Client: A tryptophan catches my eye, the second of an adjacent pair in an aromatic loop of my target, a DUF1033 family protein. What does a nanobody need at that site?

The target sequence: MYRVVTMYGTDEPWWFFDGWKEDIVSVDEFDDFYKALKYYKKEWFEMAENYKEFTSKSGLQTAFWKNGDEEWCEDCVGYLQRYHSIALLEDWHAIPLEKKRSGYSKKSGELPERFCSMKTEN

The starting nanobody: EVQLVESGGGLVKPGGSLRLSCAASGFTISDYVMAWFRQAPGKEREFVSAINDDGSTGYARSVKGRFTISRDNAKNSLYLQMNSLRAEDTAVYYCAAKSPSNLLMSPEYIDYWGQGTLVTVSS

A model of the two together, with the target as the first chain:
Amino acid sequence: MYRVVTMYGTDEPWWFFDGWKEDIVSVDEFDDFYKALKYYKKEWFEMAENYKEFTSKSGLQTAFWKNGDEEWCEDCVGYLQRYHSIALLEDWHAIPLEKKRSGYSKKSGELPERFCSMKTEN
Amino acid sequence: EVQLVESGGGLVKPGGSLRLSCAASGFTISDYVMAWFRQAPGKEREFVSAINDDGSTGYARSVKGRFTISRDNAKNSLYLQMNSLRAEDTAVYYCAAKSPSNLLMSPEYIDYWGQGTLVTVSS
């Protein structure tokens, strides 16, 4: 079972702290990895149209944000950035090493010479 | 044999600082998610901070902005800089290592634990 999960909260999608599922906005399930990957890419490009700042990882996890979308944290005595995030999971776990995709490792403001990063359809 | 040995605990006044160290042997820390947990008397062991194998850092809400996790891969050592300490930070602090394939940052998914170092924040 593969899941494409979208989240909104003050933690990036690669931190699975206690209660992390409370940040989940949507879950879409797939029996096939490549169907999930196609859906992940579609959602990724839709979010990239709305949010200029992001960190995308080879583990198929991306945090998107707008500067200033923040939440006051009394314990921090400061503001925490909020993230709109996408993750592709296998049975609620990070994908295994052999499914990681180095071409998906990317940050906003970086122009990697060789990253023709994600294809929308083939 | 895997070992994690914490040091740097002690008694400090509120508002003070401490730096914890964790010397690792038997494995390469840059291949693991390295973390700090703490346990106050009568409470469950709780997550404090972590650094992923790719160097990304994360913090529990209660310590964000006050604590800084770091590592030195050449010394195979993990650190926790604790600033603006409060009485509620009093606990035994544990160094922990978790395989990157395990997602959850809860005590039951930790592969290796240190012995702990006591931090007491008191007037």
């Amino acid at each position: 079972m593969y899941r494409v999960v979208t989240m909104y909260g003050t933690d990036e999608p690669w931190w699975f702290f206690d209660g992390w599922k409370e940040d989940i906005v949507s879950v879409d399930e797939f029996d096939d990895f490549y169907k999930a990957l196609k859906y992940y890419k579609k959602e990724w490009f839709e979010m990239a149209e709305n949010y200029k700042e992001f960190t995308s990882k080879s583990g198929l996890q991306t945090a998107f944000w707008k500067n200033g979308d923040e939440e006051w944290c009394e314990d921090c005595v400061g503001y925490l950035q909020r993230y709109h995030s996408i993750a592709l999971l296998e049975d609620w776990h990070a994908i295994p090493l052999e499914k990681k995709r180095s071409g998906y490792s990317k940050k906003s403001g970086e122009l990697p010479e060789r990253f023709c990063s994600m294809k929308t359809e083939n | 044999e895997v070992q994690l040995v914490e040091s740097g605990g002690g008694l400090v006044k509120p508002g003070g600082s401490l730096r914890l160290s964790c010397a690792a042997s038997g494995f390469t820390i840059s291949d693991y998610v390295m973390a700090w947990f703490r346990q106050a008397p009568g409470k469950e062991r709780e997550f404090v901070s972590a650094i992923n194998d790719d160097g990304s850092t994360g913090y529990a809400r209660s310590v964000k902005g006050r604590f800084t996790i770091s590592r030195d891969n050449a010394k195979n050592s993990l650190y926790l800089q604790m600033n603006s300490l409060r009485a509620e930070d009093t606990a035994v602090y544990y160094c922990a290592a978790k395989s990157p394939s395990n997602l959850l940052m809860s005590p039951e998914y930790i592969d290796y634990w240190g012995q702990g170092t006591l931090v007491t924040v008191s007037s």

Consultant: Every structure and outcome here is a computed prediction, with no assay behind it. Numbering runs sequentially along each chain, without an antibody scheme. Each mutant is compared with the parent sequence, meaning the best design so far.

Client: What happens with glutamine in place of Glu108, in the binder's CDR3?

Consultant: The prediction is essentially unchanged, so the parent sequence stays. The mutation removes a negative charge, but neither version has a reliable placement on the target from which to read contacts.

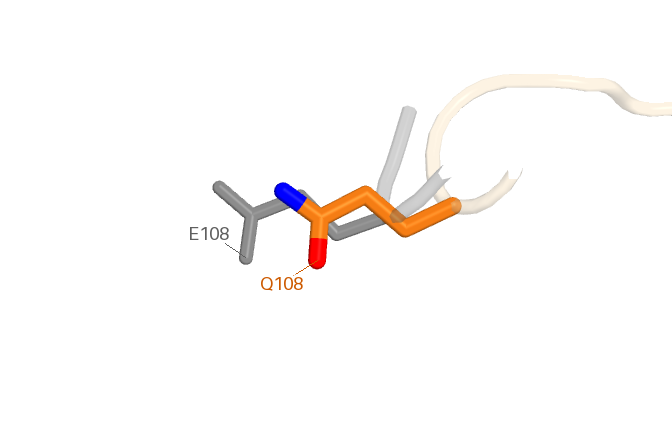
Glutamine (orange) in place of Glu108 (gray), with target residues, blue in other close-ups, too distant to be drawn. Dashes in these pictures mark polar contacts in a single prediction; the description keeps to bonds found in a majority of the models.

Client: And glycine in place of Ser106, also in CDR3?

Consultant: That is a predicted loss, and serine stays. Glycine may loosen the loop, but with neither version placed reliably, contacts cannot explain the result.

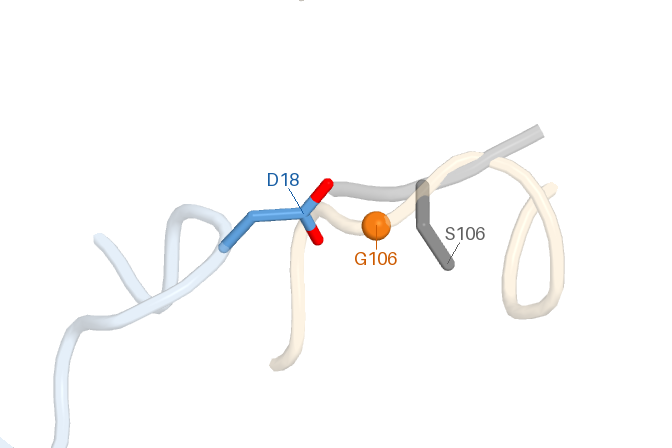
Glycine in place of Ser106, with target Asp18.

Client: What about leucine in place of Ser101 and phenylalanine in place of Leu104, both in CDR3?

Consultant: Together they bring a large predicted gain and form the new parent sequence. The binder now takes up a well-defined position. Leu101 rests against target Ala94, and their backbones share a hydrogen bond. Phe104 nestles among target Phe16, Trp20 and Trp92, an aromatic cluster that plausibly suits another ring. Since the mutations arrive together, neither gets sole credit.

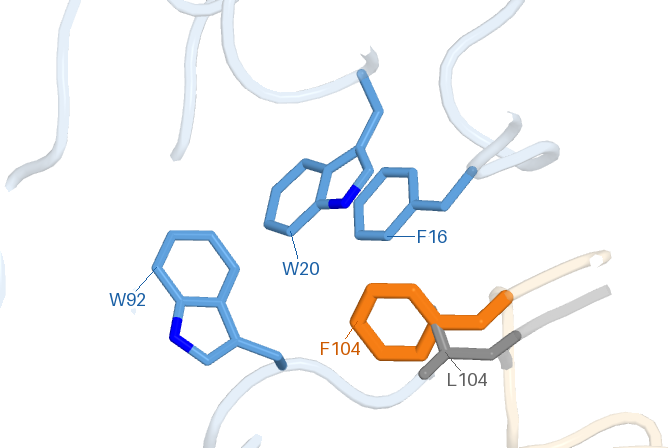
Phenylalanine in place of Leu104, with target Phe16, Trp20 and Trp92.

Client: Suppose we put aspartate in place of Thr57 in CDR2 and serine in place of Leu103 in CDR3.

Consultant: The predicted loss is large, so neither is kept. Binder position 57 only grazes target Trp15 either way. Leu103 lies against target Trp14, Phe16 and Ala94, with a backbone hydrogen bond to Phe16. Serine still touches Phe16, but hydrogen-bonds to target His93 and Ala94 instead. Binder Leu101 also loses target Ala94. The smaller, polar side chain may shift the loop, and a new salt bridge from binder Lys64 to target Asp11 apparently cannot compensate.

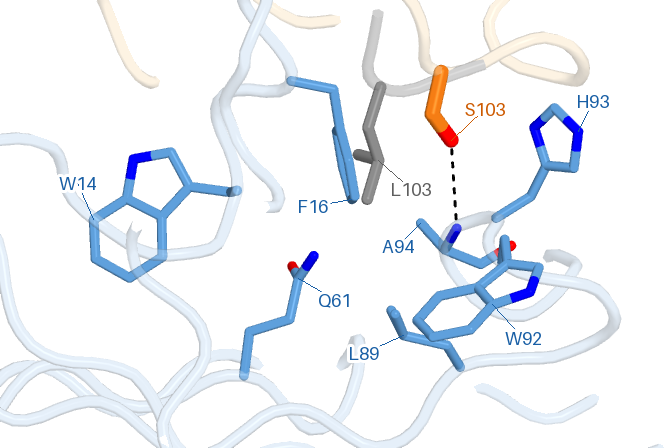
Serine in place of Leu103, with target residues including Trp14, Phe16, His93 and Ala94.

Client: How does arginine in place of Asp54, in CDR2, fare?

Consultant: It suffers a large predicted loss and is set aside. Asp54 forms a salt bridge with target Lys57, whereas the mutant has no dependable placement. Replacing that attraction with a bulky positive group is a likely cause.

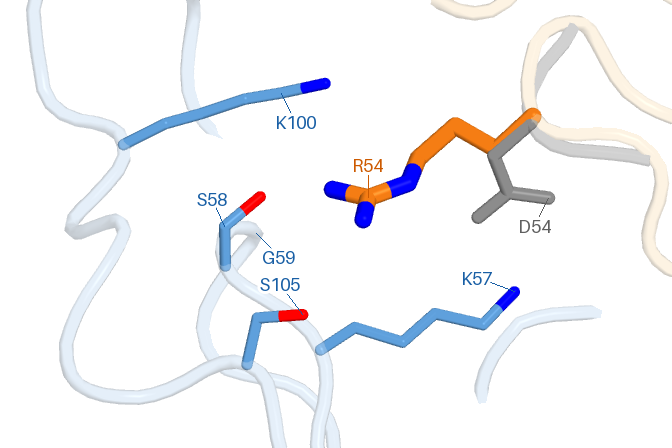
Arginine in place of Asp54, overlaid on the parent's pose, with target residues including Lys57, Ser58 and Gly59.

Client: And leucine in place of Pro100, in CDR3?

Consultant: Proline stays, because this is a large predicted loss. Pro100 only brushes target Ala94, so its contacts don't explain why the mutant's placement becomes uncertain. Its rigid ring may help shape the loop.

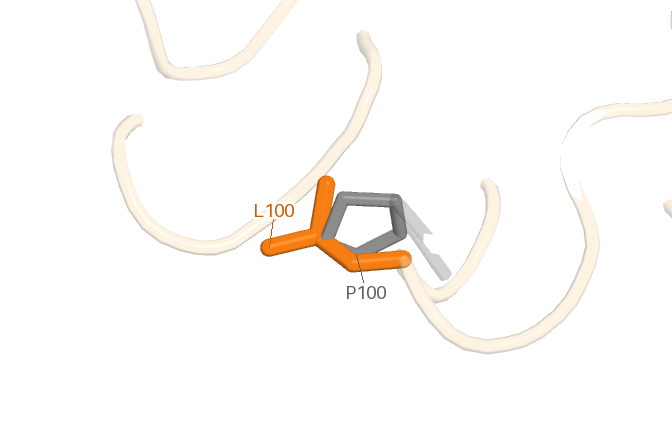
Leucine in place of Pro100, overlaid on the parent's pose, with no target residue near enough to draw.

Client: What does lysine in place of Gly58 do in CDR2?

Consultant: It gives a predicted gain and joins the parent sequence. Glycine scarcely reaches target Trp15. Lysine stretches along target Asp11, Trp15 and Phe17, forms salt bridges with Asp11 and Glu12, and hydrogen-bonds to the backbone of Thr10. Its hydrocarbon stem seems to suit the rings, and its positive tip the acids.

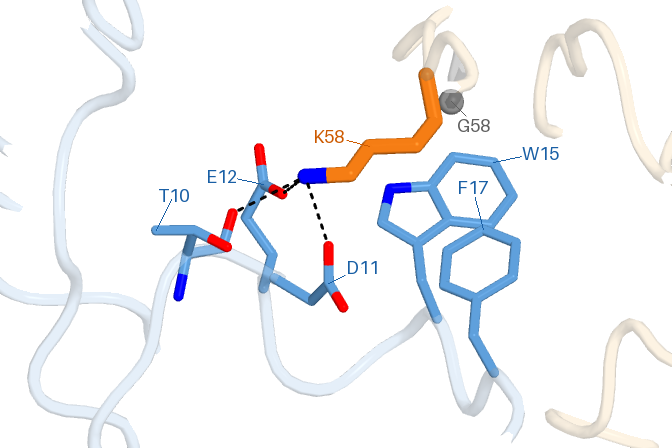
Lysine in place of Gly58, with target Thr10, Asp11, Glu12, Trp15 and Phe17.

Client: How about glycine in place of Asp54 with valine in place of Phe104?

Consultant: A large predicted loss rules that mutant out. In the parent sequence, Asp54 pairs with target Lys57 and Phe104 leans on target Phe16 and Trp20. The mutant cannot be placed with confidence. Losing the charge, the ring or both could be responsible.

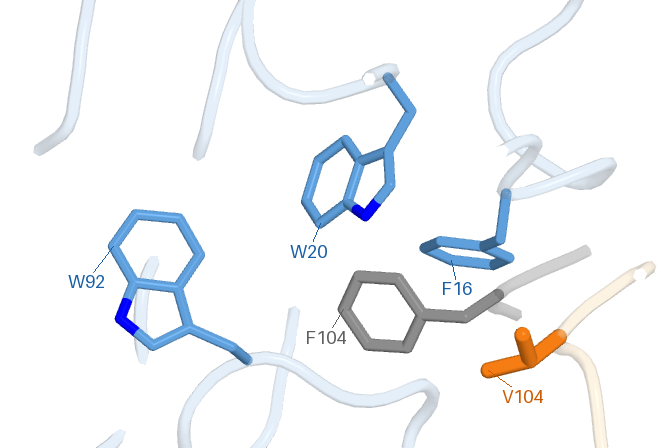
Valine in place of Phe104, with target Phe16, Trp20 and Trp92.

Client: And tryptophan in place of Asn52, in CDR2?

Consultant: Here the predicted loss is large, and asparagine remains. Asn52 sits against target Trp15, while the mutant finds no clear position. There may be no room for so large a ring.

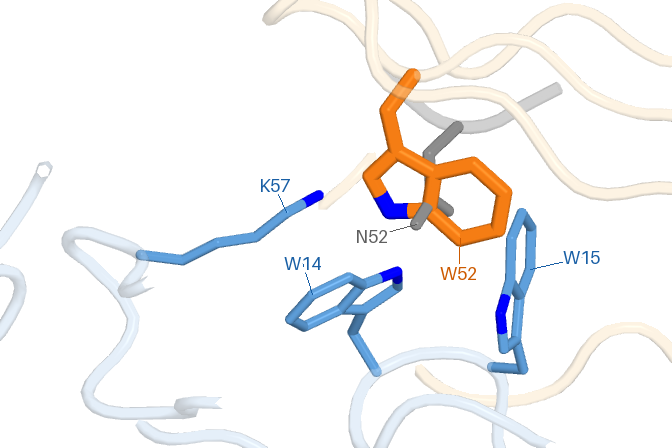
Tryptophan in place of Asn52, with target Trp14, Trp15 and Lys57.

Client: What comes of aspartate in place of Ser56 in CDR2, plus tyrosine in place of Leu101 in CDR3?

Consultant: A large predicted gain, and both enter the parent sequence. Ser56 only skims target Trp14, Trp15 and Lys57, whereas aspartate presses against Trp14 and makes a salt bridge with Lys57. Binder Asp54 now lies against that lysine too. Tyr101 keeps the contact and backbone hydrogen bond with target Ala94 and extends over Ile95 and Pro96. Charge pairing and broader nonpolar contact could both contribute, but this mutant doesn't separate them.

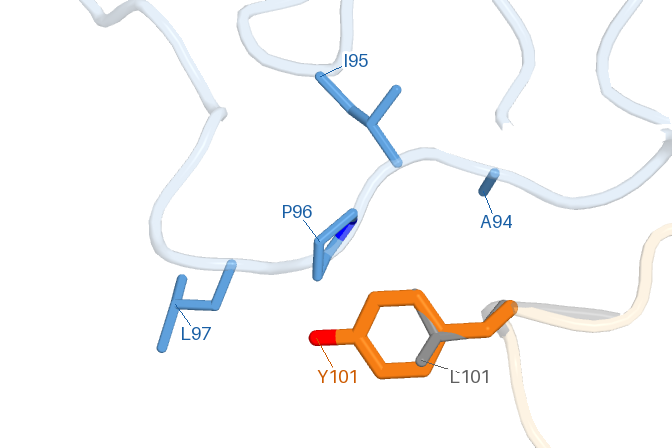
Tyrosine in place of Leu101, with target Ala94, Ile95, Pro96 and Leu97.

Client: What if we then put tyrosine in place of Asp56?

Consultant: That brings a predicted loss, so aspartate stays. Tyrosine touches target Trp14, Thr55 and Lys57 but gives up the salt bridge. Charge appears to be worth more here than added surface.

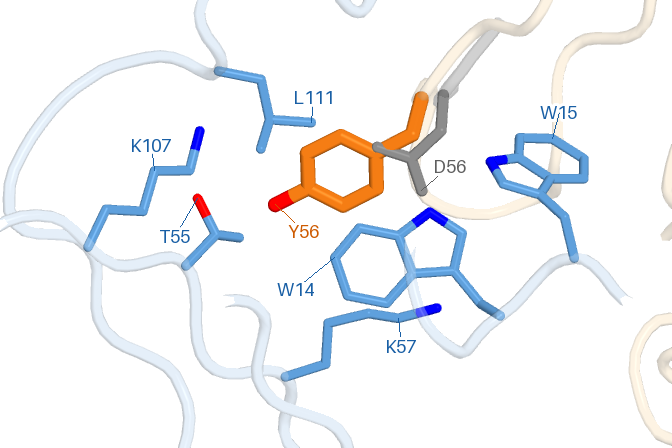
Tyrosine in place of Asp56, with target residues including Trp14, Thr55 and Lys57.

Client: And tyrosine in place of Asp54 together with phenylalanine in place of Asp56?

Consultant: The pair shows a large predicted loss and is dropped. Both aspartates pair with target Lys57 in the parent sequence, and the mutant has no trustworthy placement. Removing the lysine's acidic partners probably matters, though the added bulk may too.

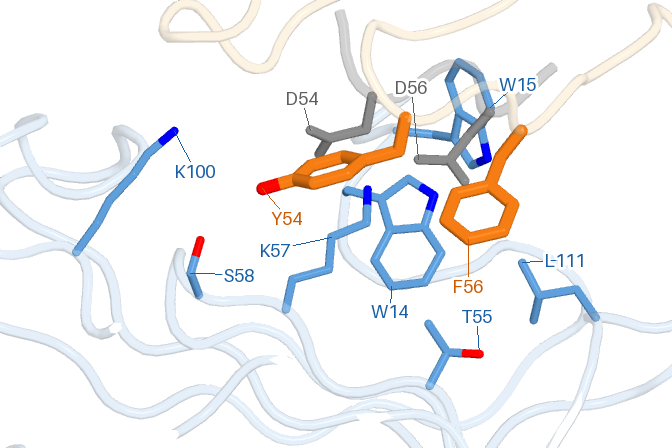
Tyrosine in place of Asp54 and phenylalanine in place of Asp56, with target residues including Trp14, Trp15 and Lys57.

Client: What about glycine in place of Asp54 on its own?

Consultant: It is a predicted loss and isn't kept. The salt bridge disappears, leaving only a glancing contact with target Lys57. Since glycine adds no bulk, the acid itself seems useful, although extra flexibility could also play a part.

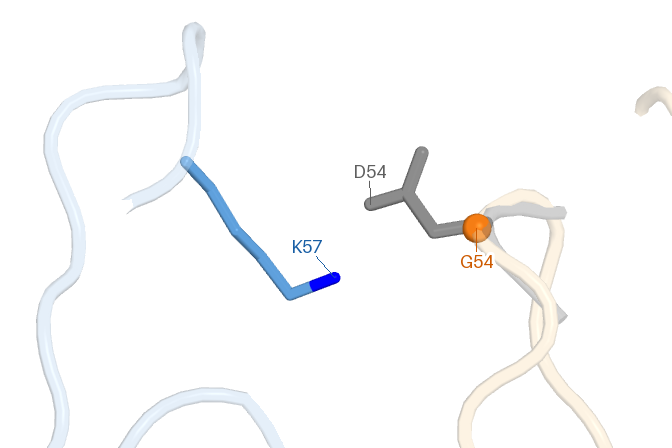
Glycine in place of Asp54, with target Lys57.

Client: How does the binder do with alanine in place of Asp54 and glutamate in place of Lys58?

Consultant: It takes a large predicted loss, and the parent sequence stands. Alanine hardly reaches target Lys57 and cannot pair with its charge. Glu58 still lies along target Trp15 and Phe17, but puts a negative charge beside Asp11 and Glu12, where lysine makes salt bridges. Repulsion probably compounds the lost attractions.

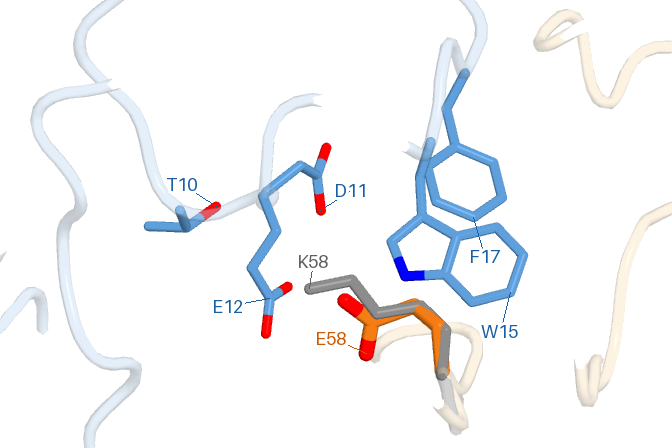
Glutamate in place of Lys58, with target Thr10, Asp11, Glu12, Trp15 and Phe17.

Client: And isoleucine in place of Leu103 with serine in place of Phe104?

Consultant: Neither carries forward, as the predicted loss is large. Isoleucine touches target Phe16, His93 and Ala94, but lacks leucine's contact with Trp14 and its backbone hydrogen bond to Phe16. Serine merely grazes target Phe16 and Asp18, vacating the aromatic cluster. Either mutation could account for much of the loss.

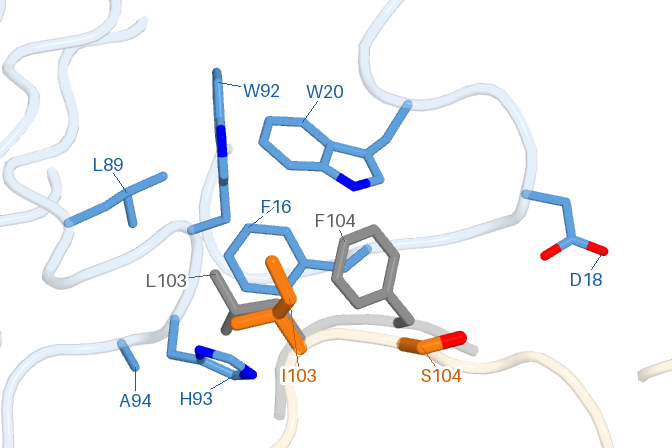
Isoleucine in place of Leu103 and serine in place of Phe104, with target residues including Phe16, Asp18, Trp20 and Trp92.

Client: What about glutamate in place of Tyr101 and leucine in place of Phe104?

Consultant: That mutant registers a predicted loss and is not adopted. Glu101 keeps the backbone hydrogen bond to target Ala94, but loses tyrosine's packing along Ala94, Ile95 and Pro96. Leu104 holds on to target Trp20 and lets go of Phe16 and Trp92. Reduced nonpolar contact at both positions is a reasonable explanation.

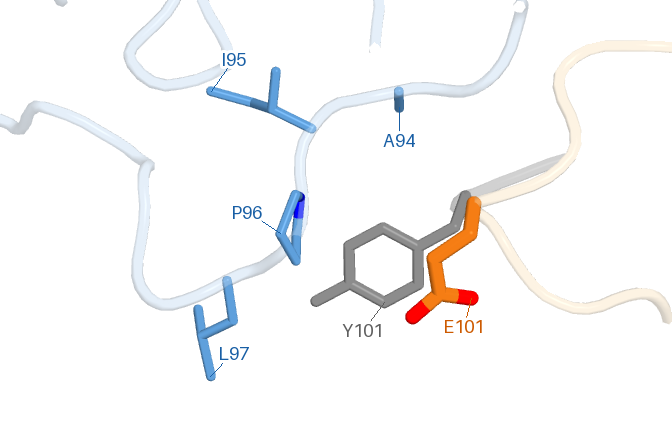
Glutamate in place of Tyr101, with target Ala94, Ile95, Pro96 and Leu97.

Client: Which design ranks highest overall?

Consultant: The one carrying Asp56, Lys58, Tyr101 and Phe104, a large predicted gain over the start with a confidently modelled interface.

Its sequence: EVQLVESGGGLVKPGGSLRLSCAASGFTISDYVMAWFRQAPGKEREFVSAINDDGDTKYARSVKGRFTISRDNAKNSLYLQMNSLRAEDTAVYYCAAKSPYNLFMSPEYIDYWGQGTLVTVSS

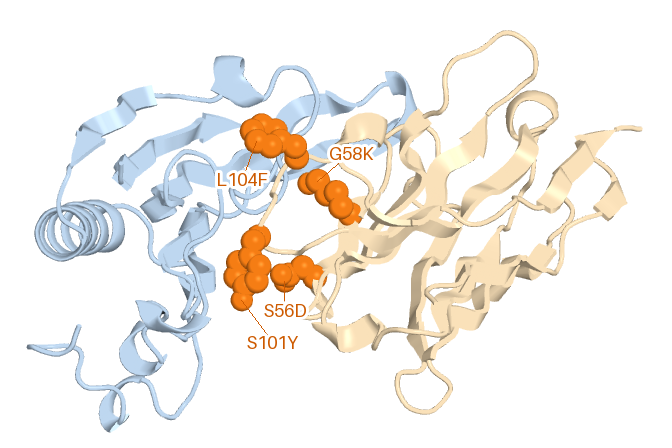
The final complex, with the target pale blue, the binder pale orange and side chains that differ from the start as orange spheres.

Client: So what does this target want from a binder?

Consultant: The predictions favor nonpolar contact around the target's aromatic loop, flanked by matching charges. In CDR3, that means phenylalanine at 104 for target Phe16, Trp20 and Trp92, and tyrosine at 101 along target Ala94 to Pro96. Binder Leu103 and Met105 lie against the loop's rings and form backbone hydrogen bonds with target Phe16.

In CDR2, they favor aspartates at 54 and 56 for target Lys57, and lysine at 58 for target Asp11 and Glu12. The modelled framework contributes too, with Phe47 against target Phe17 and Arg61 paired with target Glu71, though no mutant probes those positions.

They also favor keeping binder Pro100 and Ser106, the latter hydrogen-bonded to target Asp18 in the final model. They disfavor removing or reversing those CDR2 charges, putting a bulky ring at 52 and, judging from combined mutations only, shrinking the side chains at 103 and 104.